User: A tryptophan, the only one in this target, sits among the strands of the binding site. The target is a leucine-rich repeat domain-containing protein from Paenibacillus, and I have a 63-residue minibinder against it.

Target sequence: MKSLYSLDAKRKISSLQGLEYAVNIRELVLPGHKIKNINPLSKLTKINLLALDGNQITDISPISGLRNLESLLINDSQIKDLGPLKNLRNLTSLLASGNQVSDLRPLQKMNLEWLSMDNNLIKDLTPLKNHPTLQHLYLQDNLIQDIAVLETVPHLTEVYLGNNPLNEHAKQIVKDLKKNGVMVKLEIDKVD

Starting binder: DKEERVKRVMKMAIADLFSKLADINSAIEEKGAIGGREEILKLINQMKEILEHAERWYKKNVN

The two are predicted to dock like this:
Amino acid sequence: MKSLYSLDAKRKISSLQGLEYAVNIRELVLPGHKIKNINPLSKLTKINLLALDGNQITDISPISGLRNLESLLINDSQIKDLGPLKNLRNLTSLLASGNQVSDLRPLQKMNLEWLSMDNNLIKDLTPLKNHPTLQHLYLQDNLIQDIAVLETVPHLTEVYLGNNPLNEHAKQIVKDLKKNGVMVKLEIDKVD
Amino acid sequence: DKEERVKRVMKMAIADLFSKLADINSAIEEKGAIGGREEILKLINQMKEILEHAERWYKKNVN
């Protein structure tokens, strides 16, 4: 088994027991279930795509050894600590919107290209200083006032900052970013 | 490795869409297909945004 995808809303998964034997899994996509304990994933080292959005996960320490992980989607969970991700050097896409994260320091030395952290508790962007690879950055609905560090991110192409308490200096930073070709969005698109 | 980078980004978008489909399924089961109208329309709009971002990225990076 190389891939497992499940959308079954009537038979939601709460336990991954037994999955530890699926040693060849590369893609695991189980959004919208009732999963809390992800310890069975800890030795599935071939996983390169993991999506566990909308589960009940708070502790992601079991994935800290998944060195082949390239994409991690953990939106809409109860995660506070990204420390387990700090050594995942192949991780290029992290979607962790709708959590309780405030500390971005674990991401500082990663090779992320795509970072989605909308609806978190982020204030301090200084861990992103000189971030080597970051291109797409979603930070809507946080507590961010100061964005000066974003001028130091050499490959930044898009940043979304809607619904943040941006300070006056941030207005000048937005102008400078746009002048340098960065797409900056300050409003959340509404269809209504 | 251009091939591999494009593959990674497209698969990330696929997984993101899959998550929104799972949420629509849950809304139908919990609120009903009509009773969940507000949430379902919001999720459809989010899927449209994912597709638009993926299309923009693809055109820039493949063409």
């Amino acid at each position: 088994m190389k891939s497992l995808y499940s959308l079954d809303a009537k038979r939601k998964i709460s336990s991954l027991q037994g999955l530890e034997y699926a040693v060849n899994i590369r893609e695991l996509v189980l959004p919208g279930h009732k999963i809390k304990n992800i310890n069975p994933l800890s030795k599935l080292t071939k996983i390169n795509l993991l999506a566990l959005d909308g589960n009940q996960i708070t502790d992601i320490s079991p994935i800290s050894g998944l060195r082949n992980l390239e994409s991690l989607l953990i939106n809409d969970s109860q995660i506070k600590d990204l420390g387990p991700l700090k050594n995942l050097r192949n991780l290029t896409s992290l979607l962790a919107s709708g959590n309780q994260v405030s500390d971005l320091r674990p991401l500082q030395k990663m090779n992320l290209e795509w970072l989605s952290m909308d609806n978190n508790l982020i204030k301090d962007l200084t861990p992103l200083k000189n971030h080597p690879t970051l291109q797409h950055l979603y930070l809507q609905d946080n507590l961010i006032q100061d964005i000066a560090v974003l001028e130091t991110v050499p490959h930044l192409t898009e940043v979304y900052l809607g619904n943040n308490p941006l300070n006056e200096h941030a207005k000048q930073i937005v102008k400078d970013l746009k002048k340098n070709g960065v797409m900056v969005k300050l409003e959340i698109d509404k269809v209504d | 490795d251009k091939e591999e980078r494009v593959k990674r980004v497209m698969k990330m978008a696929i997984a993101d869409l899959f998550s929104k489909l799972a949420d629509i399924n849950s809304a139908i089961e919990e609120k009903g297909a009509i009773g969940g109208r507000e949430e379902i329309l919001k999720l459809i709009n989010q899927m449209k945004e994912i597709l638009e971002h993926a299309e923009r990225w693809y055109k820039k990076n493949v063409n």

How does the binder sit?

Expert: That tryptophan, the target's Trp114, meets both binder helices, through Met12 on the first and Trp57 on the second. The first helix runs across the strands and out to the loops around the target's Pro31. All structures and binding effects here are computed, not measured. Each step changes the binder and is compared with the reference, the best design so far.

User: Binder Ala22, on the first helix, rests against the target's Pro31. What does A22S do?

Expert: The predicted effect is neutral, so the reference stays. Serine keeps that contact and adds a hydrogen bond to the proline's backbone, which may only repay the cost of taking a hydroxyl out of water.

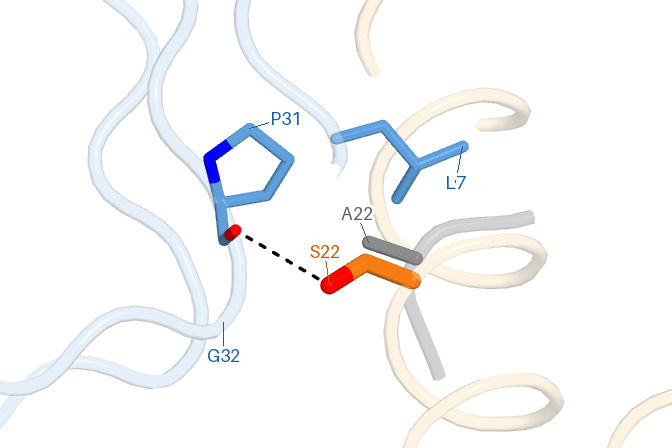
A22S beside target Leu7, Pro31 and Gly32, with the old side chain gray, the new one orange and target residues blue. Dashes in these pictures mark polar contacts in a single prediction; a bond that most other predictions lack is treated as absent in the text.

User: On the second helix, His53 lies against the target's Tyr138 and Tyr160 and hydrogen-bonds to both. Arg56 bonds to Tyr160 too, and forms a salt bridge with target Glu158. What about H53F with R56V?

Expert: The pair is expected to hurt and is dropped. The model cannot place this variant reliably. Neither new side chain can make those polar bonds, a plausible cause, though the blame cannot be divided between them.

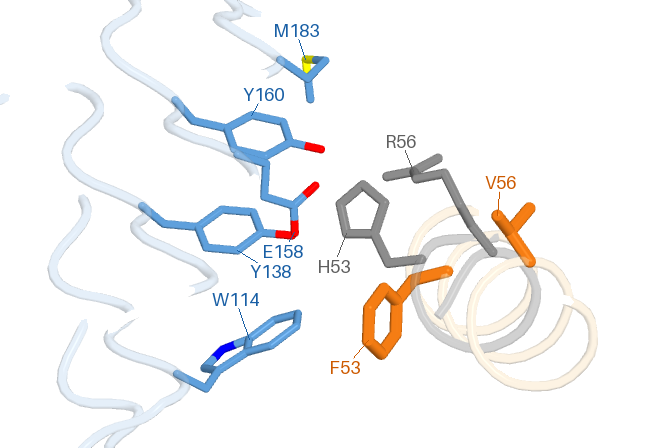
H53F and R56V with target Trp114, Tyr138, Glu158, Tyr160 and Met183.

User: Along the first helix, Lys11 makes a salt bridge with target Glu27, and Glu29 leans on target Lys10. How do K11H and E29F fare together?

Expert: They are predicted to bind worse and are not kept. The variant's position on the target is uncertain. Histidine is shorter than lysine and mostly uncharged, so a lost salt bridge is a reasonable suspect, but the phenylalanine could also contribute.

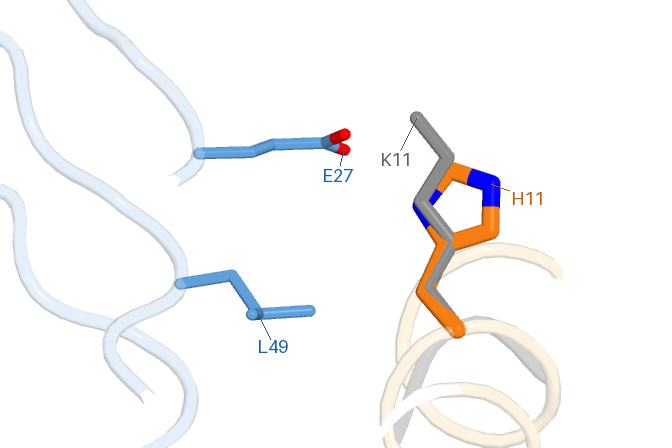
K11H with target Glu27 and Leu49.

User: Binder Phe18 nestles among the target's Tyr5, Ser6, Leu7, Val29 and Pro31. What happens with F18E?

Expert: It is expected to reduce affinity sharply and is discarded. No dependable binding arrangement emerges. The likely reason is that a broad ring suits this largely nonpolar patch, while glutamate covers less of it and brings a charge that is costly to bury.

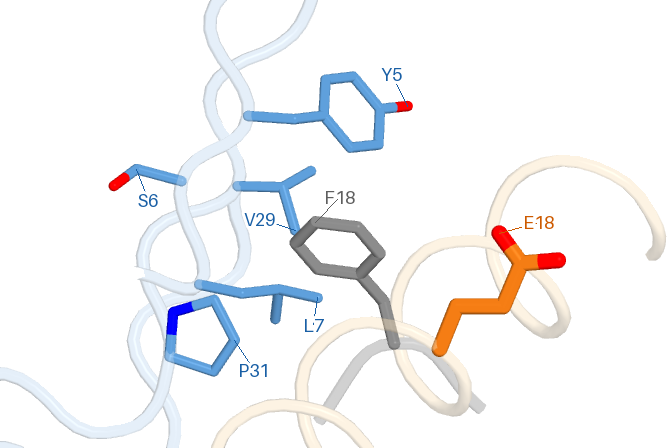
F18E, laid onto the earlier design's pose, with target Tyr5, Ser6, Leu7, Val29 and Pro31.

User: Asn45, on the second helix, only grazes target Val191. And N45L?

Expert: The variant is about level by the score, and the reference stands. Leucine reaches the target's Asp189, Lys190 and Val191, while binder Asp16 ends up near the like-charged target Asp53. Extra contact with the end of the target chain seems to be worth little.

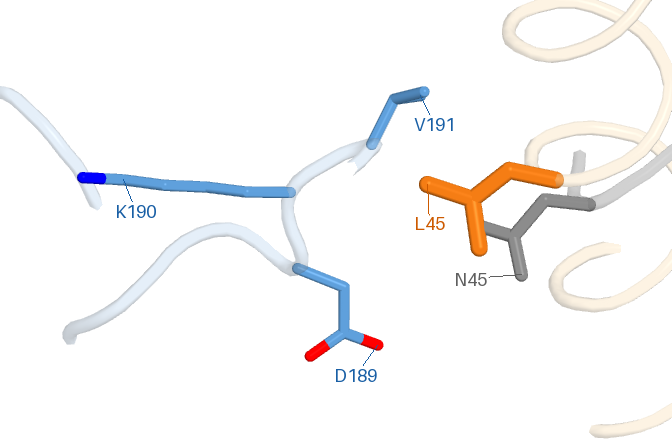
N45L with target Asp189, Lys190 and Val191.

User: Binder Ala15 faces the target's Leu49 and Leu73. What does A15V give?

Expert: A design that is inferior by the score, so alanine stays. Valine also touches target Val29, but the start of the helix rearranges. Binder Arg8 takes over the salt bridge to target Glu113 from Arg5 and leaves target Glu70, and binder Lys11 sits less snugly on target Glu27. The branched side chain probably pushes the helix off a close fit.

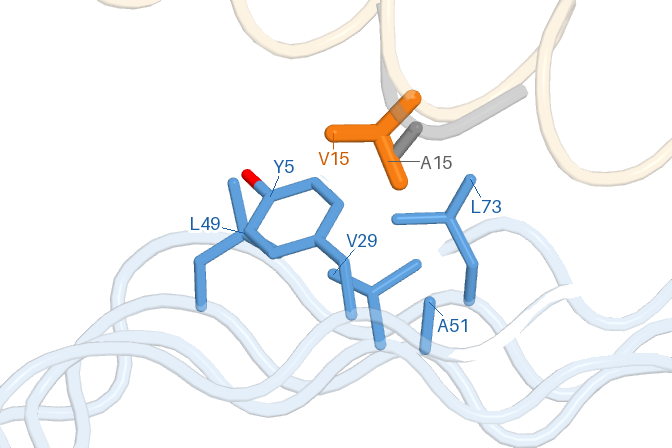
A15V with target Tyr5, Val29, Leu49, Ala51 and Leu73.

User: Asp23, on the first helix, lies near the target's Asp76. What is the outcome of D23F?

Expert: It is predicted to bind far better and becomes the reference. The ring lies over the target's Pro31, Gly32, Asp53 and Gly54, and binder Ser19 gains a hydrogen bond to that Asp53. Two things plausibly contribute: repulsion between the aspartates disappears, and the glycines leave open backbone for a ring to cover.

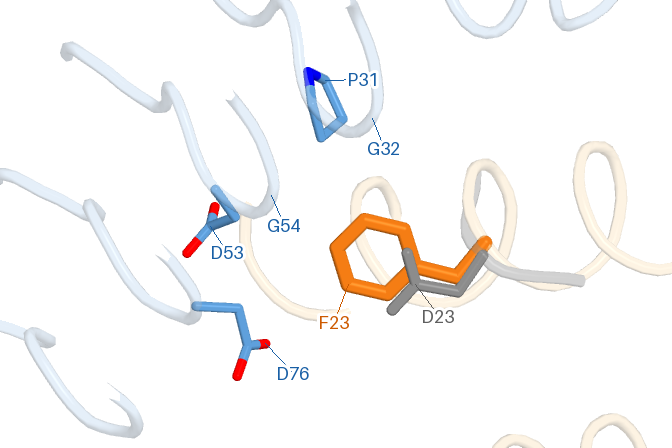
D23F with target Pro31, Gly32, Asp53, Gly54 and Asp76.

User: Binder Trp57 sits against the target's Trp114 and His136. How about W57L?

Expert: The predicted effect is negative, and tryptophan is retained. Leucine touches the same partners, but binder Met12 loses contact with target Ser93. A smaller side chain presumably covers those rings less fully and gives the methionine less support.

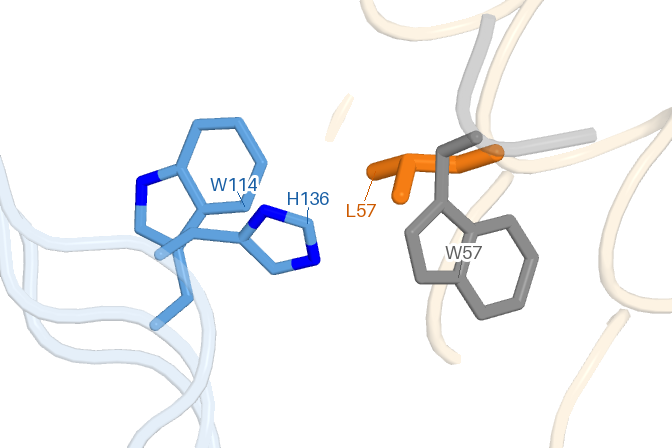
W57L with target Trp114 and His136.

User: Leu21, on the first helix, contacts target Leu7. What follows from L21A?

Expert: It is expected neither to help nor to hurt, and is not adopted. Alanine only brushes Leu7. Binder Phe18 slips from target Ser6 and Val29, and binder Arg8 loses a hydrogen bond to target Thr92. The contacts do not explain why these losses are tolerated.

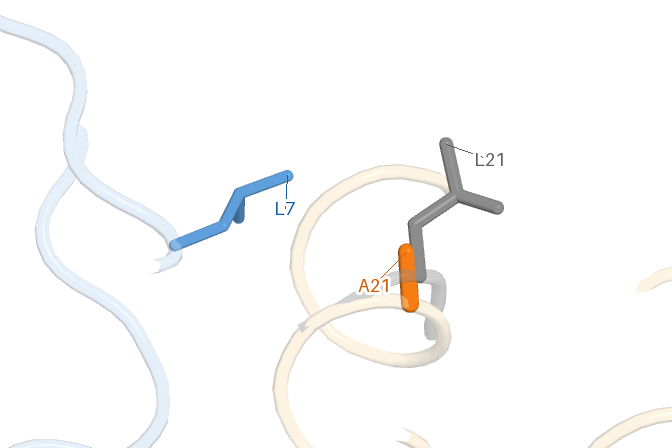
L21A with target Leu7.

User: In the current reference, binder Glu29 lies along the target's Ala9 and Lys10. What does E29Y do?

Expert: Predicted binding hardly moves, so glutamate stays. Tyrosine covers the same loop residues, although the bond from binder Arg8 to target Thr92 is lost. A negative charge appears to be optional here.

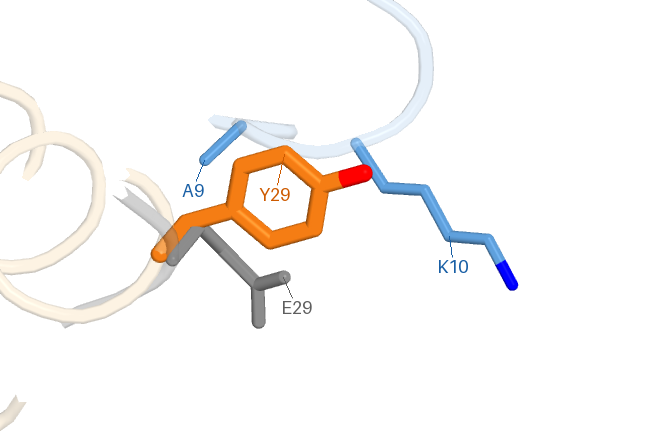
E29Y with target Ala9 and Lys10.

User: Binder Asp16 rests on the target's Leu73 and Leu95, and Phe23 covers the loops around target Gly32 and Gly54. What about D16W with F23L?

Expert: Together they are on a par with the reference by the score, and neither is carried forward. Tryptophan meets the same leucines, while Leu23 only skims target Gly32 and Asp76. A gain at one position could mask a loss at the other. Alternatively, removing the charge at 23 may matter more than having a ring.

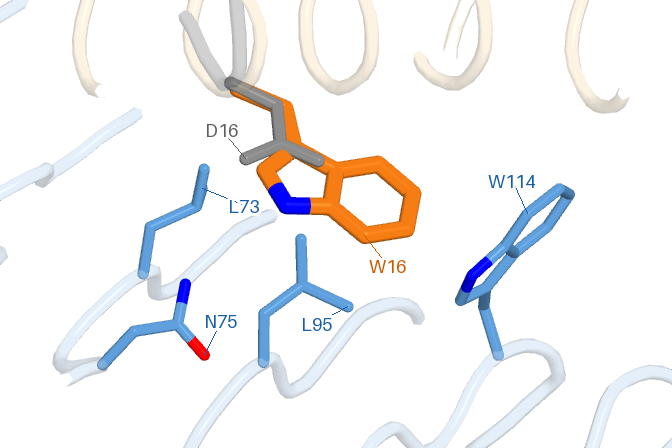
D16W with target Leu73, Asn75, Leu95 and Trp114.

User: Asn25, on the first helix, hydrogen-bonds to the backbone of target Leu7. And N25D?

Expert: This replacement is expected to enhance affinity, and it joins D23F in the reference. Aspartate settles against the target's Leu7 and Ala9, and its hydrogen bond goes to the backbone of Ala9. A carboxylate is a good acceptor for a backbone NH, which may seat this loop more firmly.

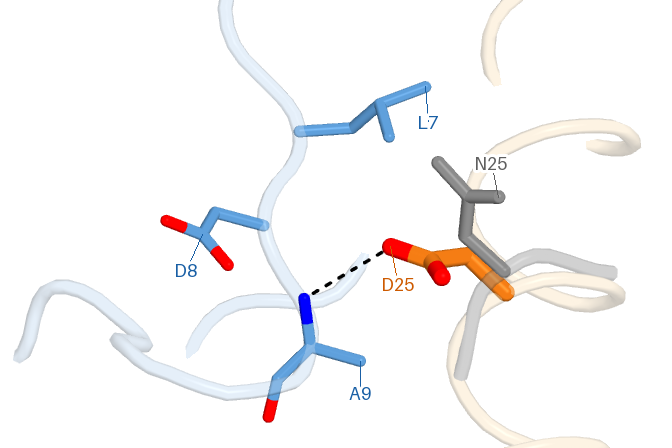
N25D with target Leu7, Asp8 and Ala9.

User: Binder Glu29 still touches target Ala9 and Lys10. How does E29N compare?

Expert: It is predicted to bind worse and is set aside. Asparagine reaches Ala9 but not Lys10, and binder Asp25 no longer lies against Ala9. Since uncharged tyrosine is tolerated, albeit in an earlier reference, reach probably matters more than charge.

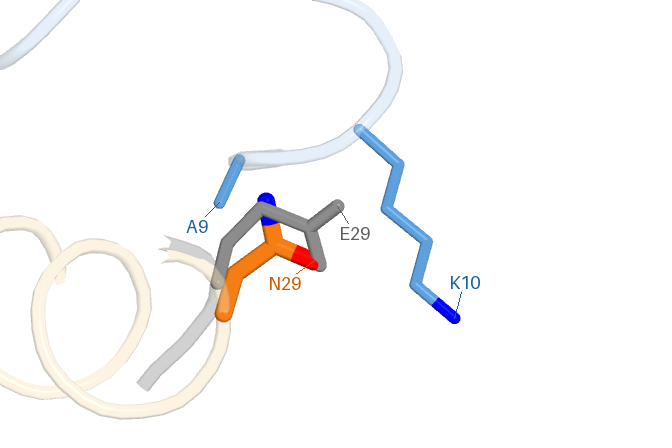
E29N with target Ala9 and Lys10.

User: Ala13, on the first helix, has no lasting contact with the target. Binder His53 lies on target Tyr138 and bonds to it and to Tyr160. What do A13I and H53R do together?

Expert: The pair is superior by the score, and both enter the reference. Arginine stretches across both tyrosines and hydrogen-bonds to Tyr160, while binder Met12 picks up target Ser71. Isoleucine makes no consistent target contact, but might improve the binder's own packing. Neither replacement can be credited alone.

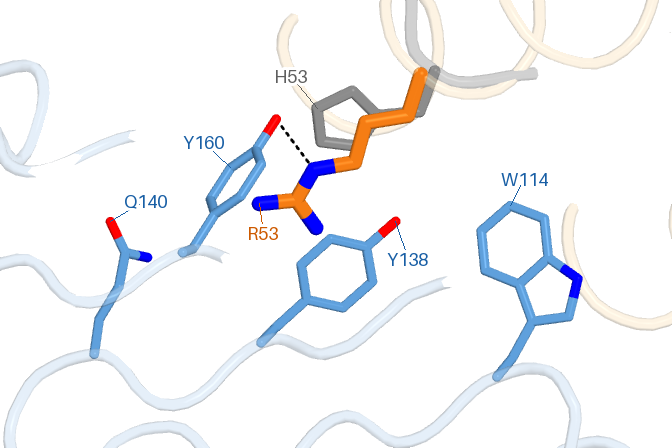
H53R with target Trp114, Tyr138, Gln140 and Tyr160.

User: On the second helix, Asn45 now touches target Val191, and Glu49 sits near the like-charged target Asp189. What about N45A with E49Q?

Expert: No real change in affinity is expected, so the reference holds. Alanine keeps the Val191 contact, and glutamine hydrogen-bonds to Asp189. That looks like better chemistry, but this end of the target may be too exposed or mobile to reward it.

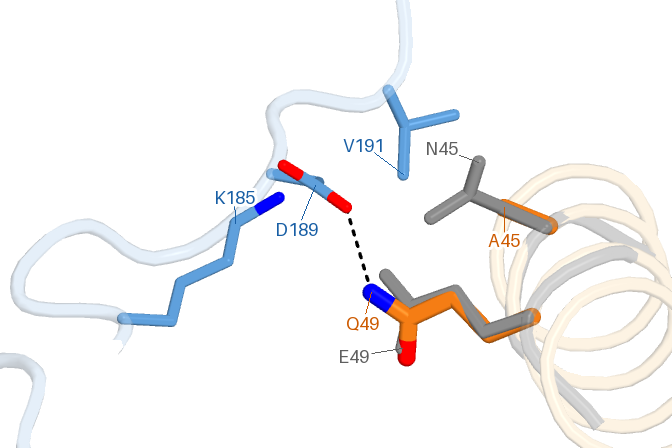
E49Q and N45A with target Lys185, Asp189 and Val191.

User: Binder Ser19 fits against the target's Pro31 and Asp53, hydrogen-bonding to the latter. What does S19N do?

Expert: Its predicted effect is negative, so serine remains. Asparagine keeps those contacts, but binder Asp16 comes close to target Asp53, and binder Asp25 loses its packing against target Ala9. The larger side chain may nudge the helix out of place.

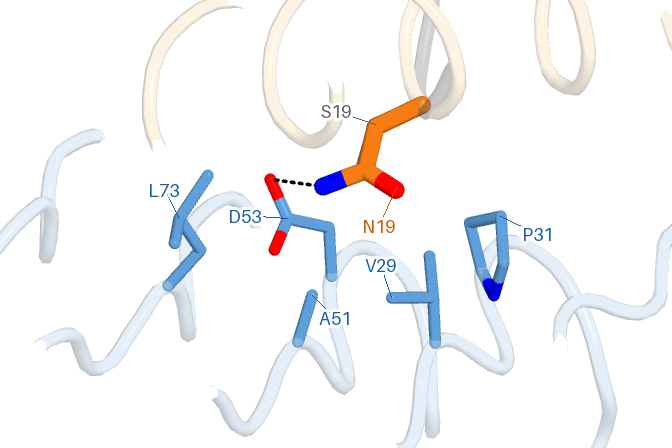
S19N with target Val29, Pro31, Ala51, Asp53 and Leu73.

User: Binder Arg53 spans target Tyr138 and Tyr160 and bonds to Tyr160. How does R53Q fare?

Expert: It is predicted to bind about as well, and arginine is kept. Glutamine lies against target Trp114 and Tyr138 instead. Binder Glu49 gains a salt bridge with target Lys185, while binder Val9 leaves Trp114. These shifts may balance, and they suggest that the positive charge is not essential.

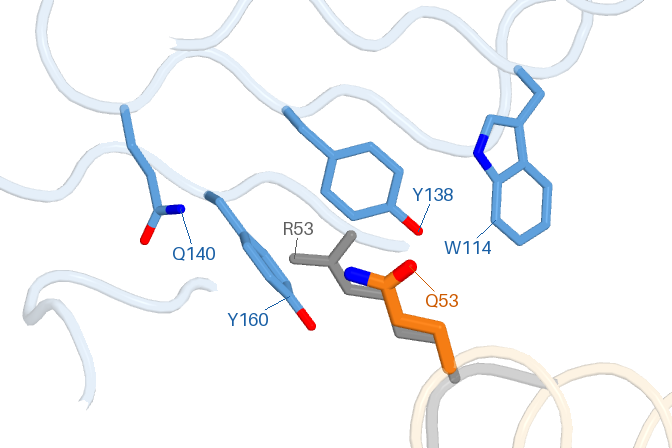
R53Q with target Trp114, Tyr138, Gln140 and Tyr160.

User: Asp16, within the first helix, rests on target Leu73 and Leu95. What about D16P?

Expert: It is expected to hurt badly and is rejected. Proline keeps only Leu73. Binder Arg5 loses its bond to target Gln135, and binder Arg8 leaves target Glu70 and Thr92. New contacts, from binder Met12 to target Leu73 and from binder Lys20 and Phe23 to target Asp76, do not compensate. Proline lacks the backbone NH that a helix needs, so it probably distorts this one.

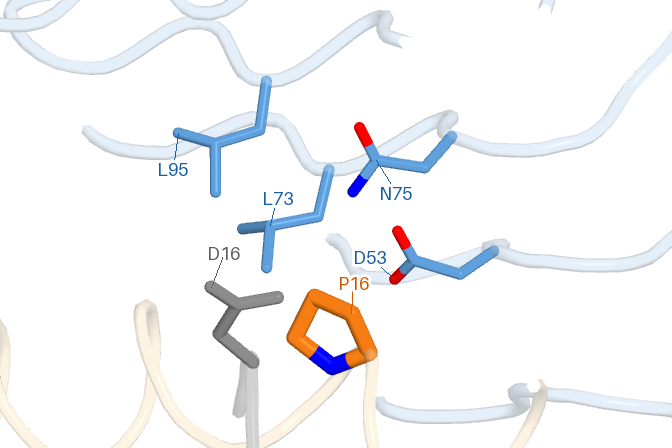
D16P with target Asp53, Leu73, Asn75 and Leu95.

User: Which design comes out best overall?

Expert: The one carrying A13I, D23F, N25D and H53R. It is predicted to bind far better than the start, with a confidently modelled interface.

Final binder: DKEERVKRVMKMIIADLFSKLAFIDSAIEEKGAIGGREEILKLINQMKEILERAERWYKKNVN

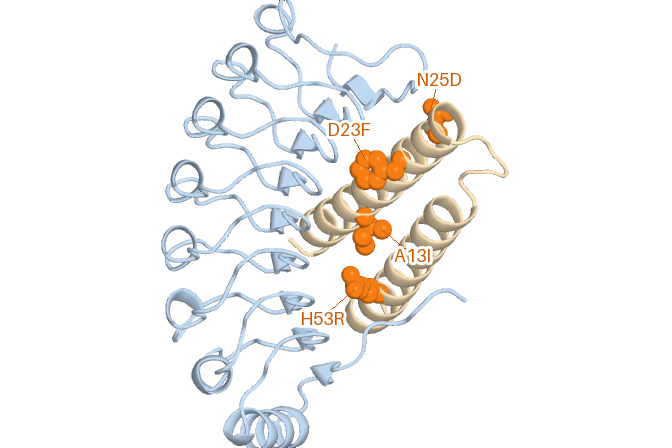
The whole final complex, with the target pale blue, the binder pale orange and side chains that differ from the start as orange spheres.

User: What does this target want from a binder?

Expert: The predictions favor an unbroken first helix lying close to the strands, with Phe18 on the patch around target Val29 and Pro31, and small residues at 15 and 19. Binder position 23 does well with a nonpolar side chain such as phenylalanine over the target's glycine-bearing loops. At the loop bearing target Ala9 and Lys10, they favor aspartate at binder position 25 and a long side chain at 29.

On the second helix, they favor Trp57 against target Trp114 and His136, and a long polar residue at 53 by target Tyr138. The salt bridges from binder Lys11 and Arg56 look worth keeping, though each is altered only alongside another replacement. The replacements at binder positions 21, 22, 45 and 49 make little difference.

The predictions argue against a negative charge at binder position 18 or 23, extra bulk at 15 or 19, smaller side chains at 29 or 57, and proline at 16.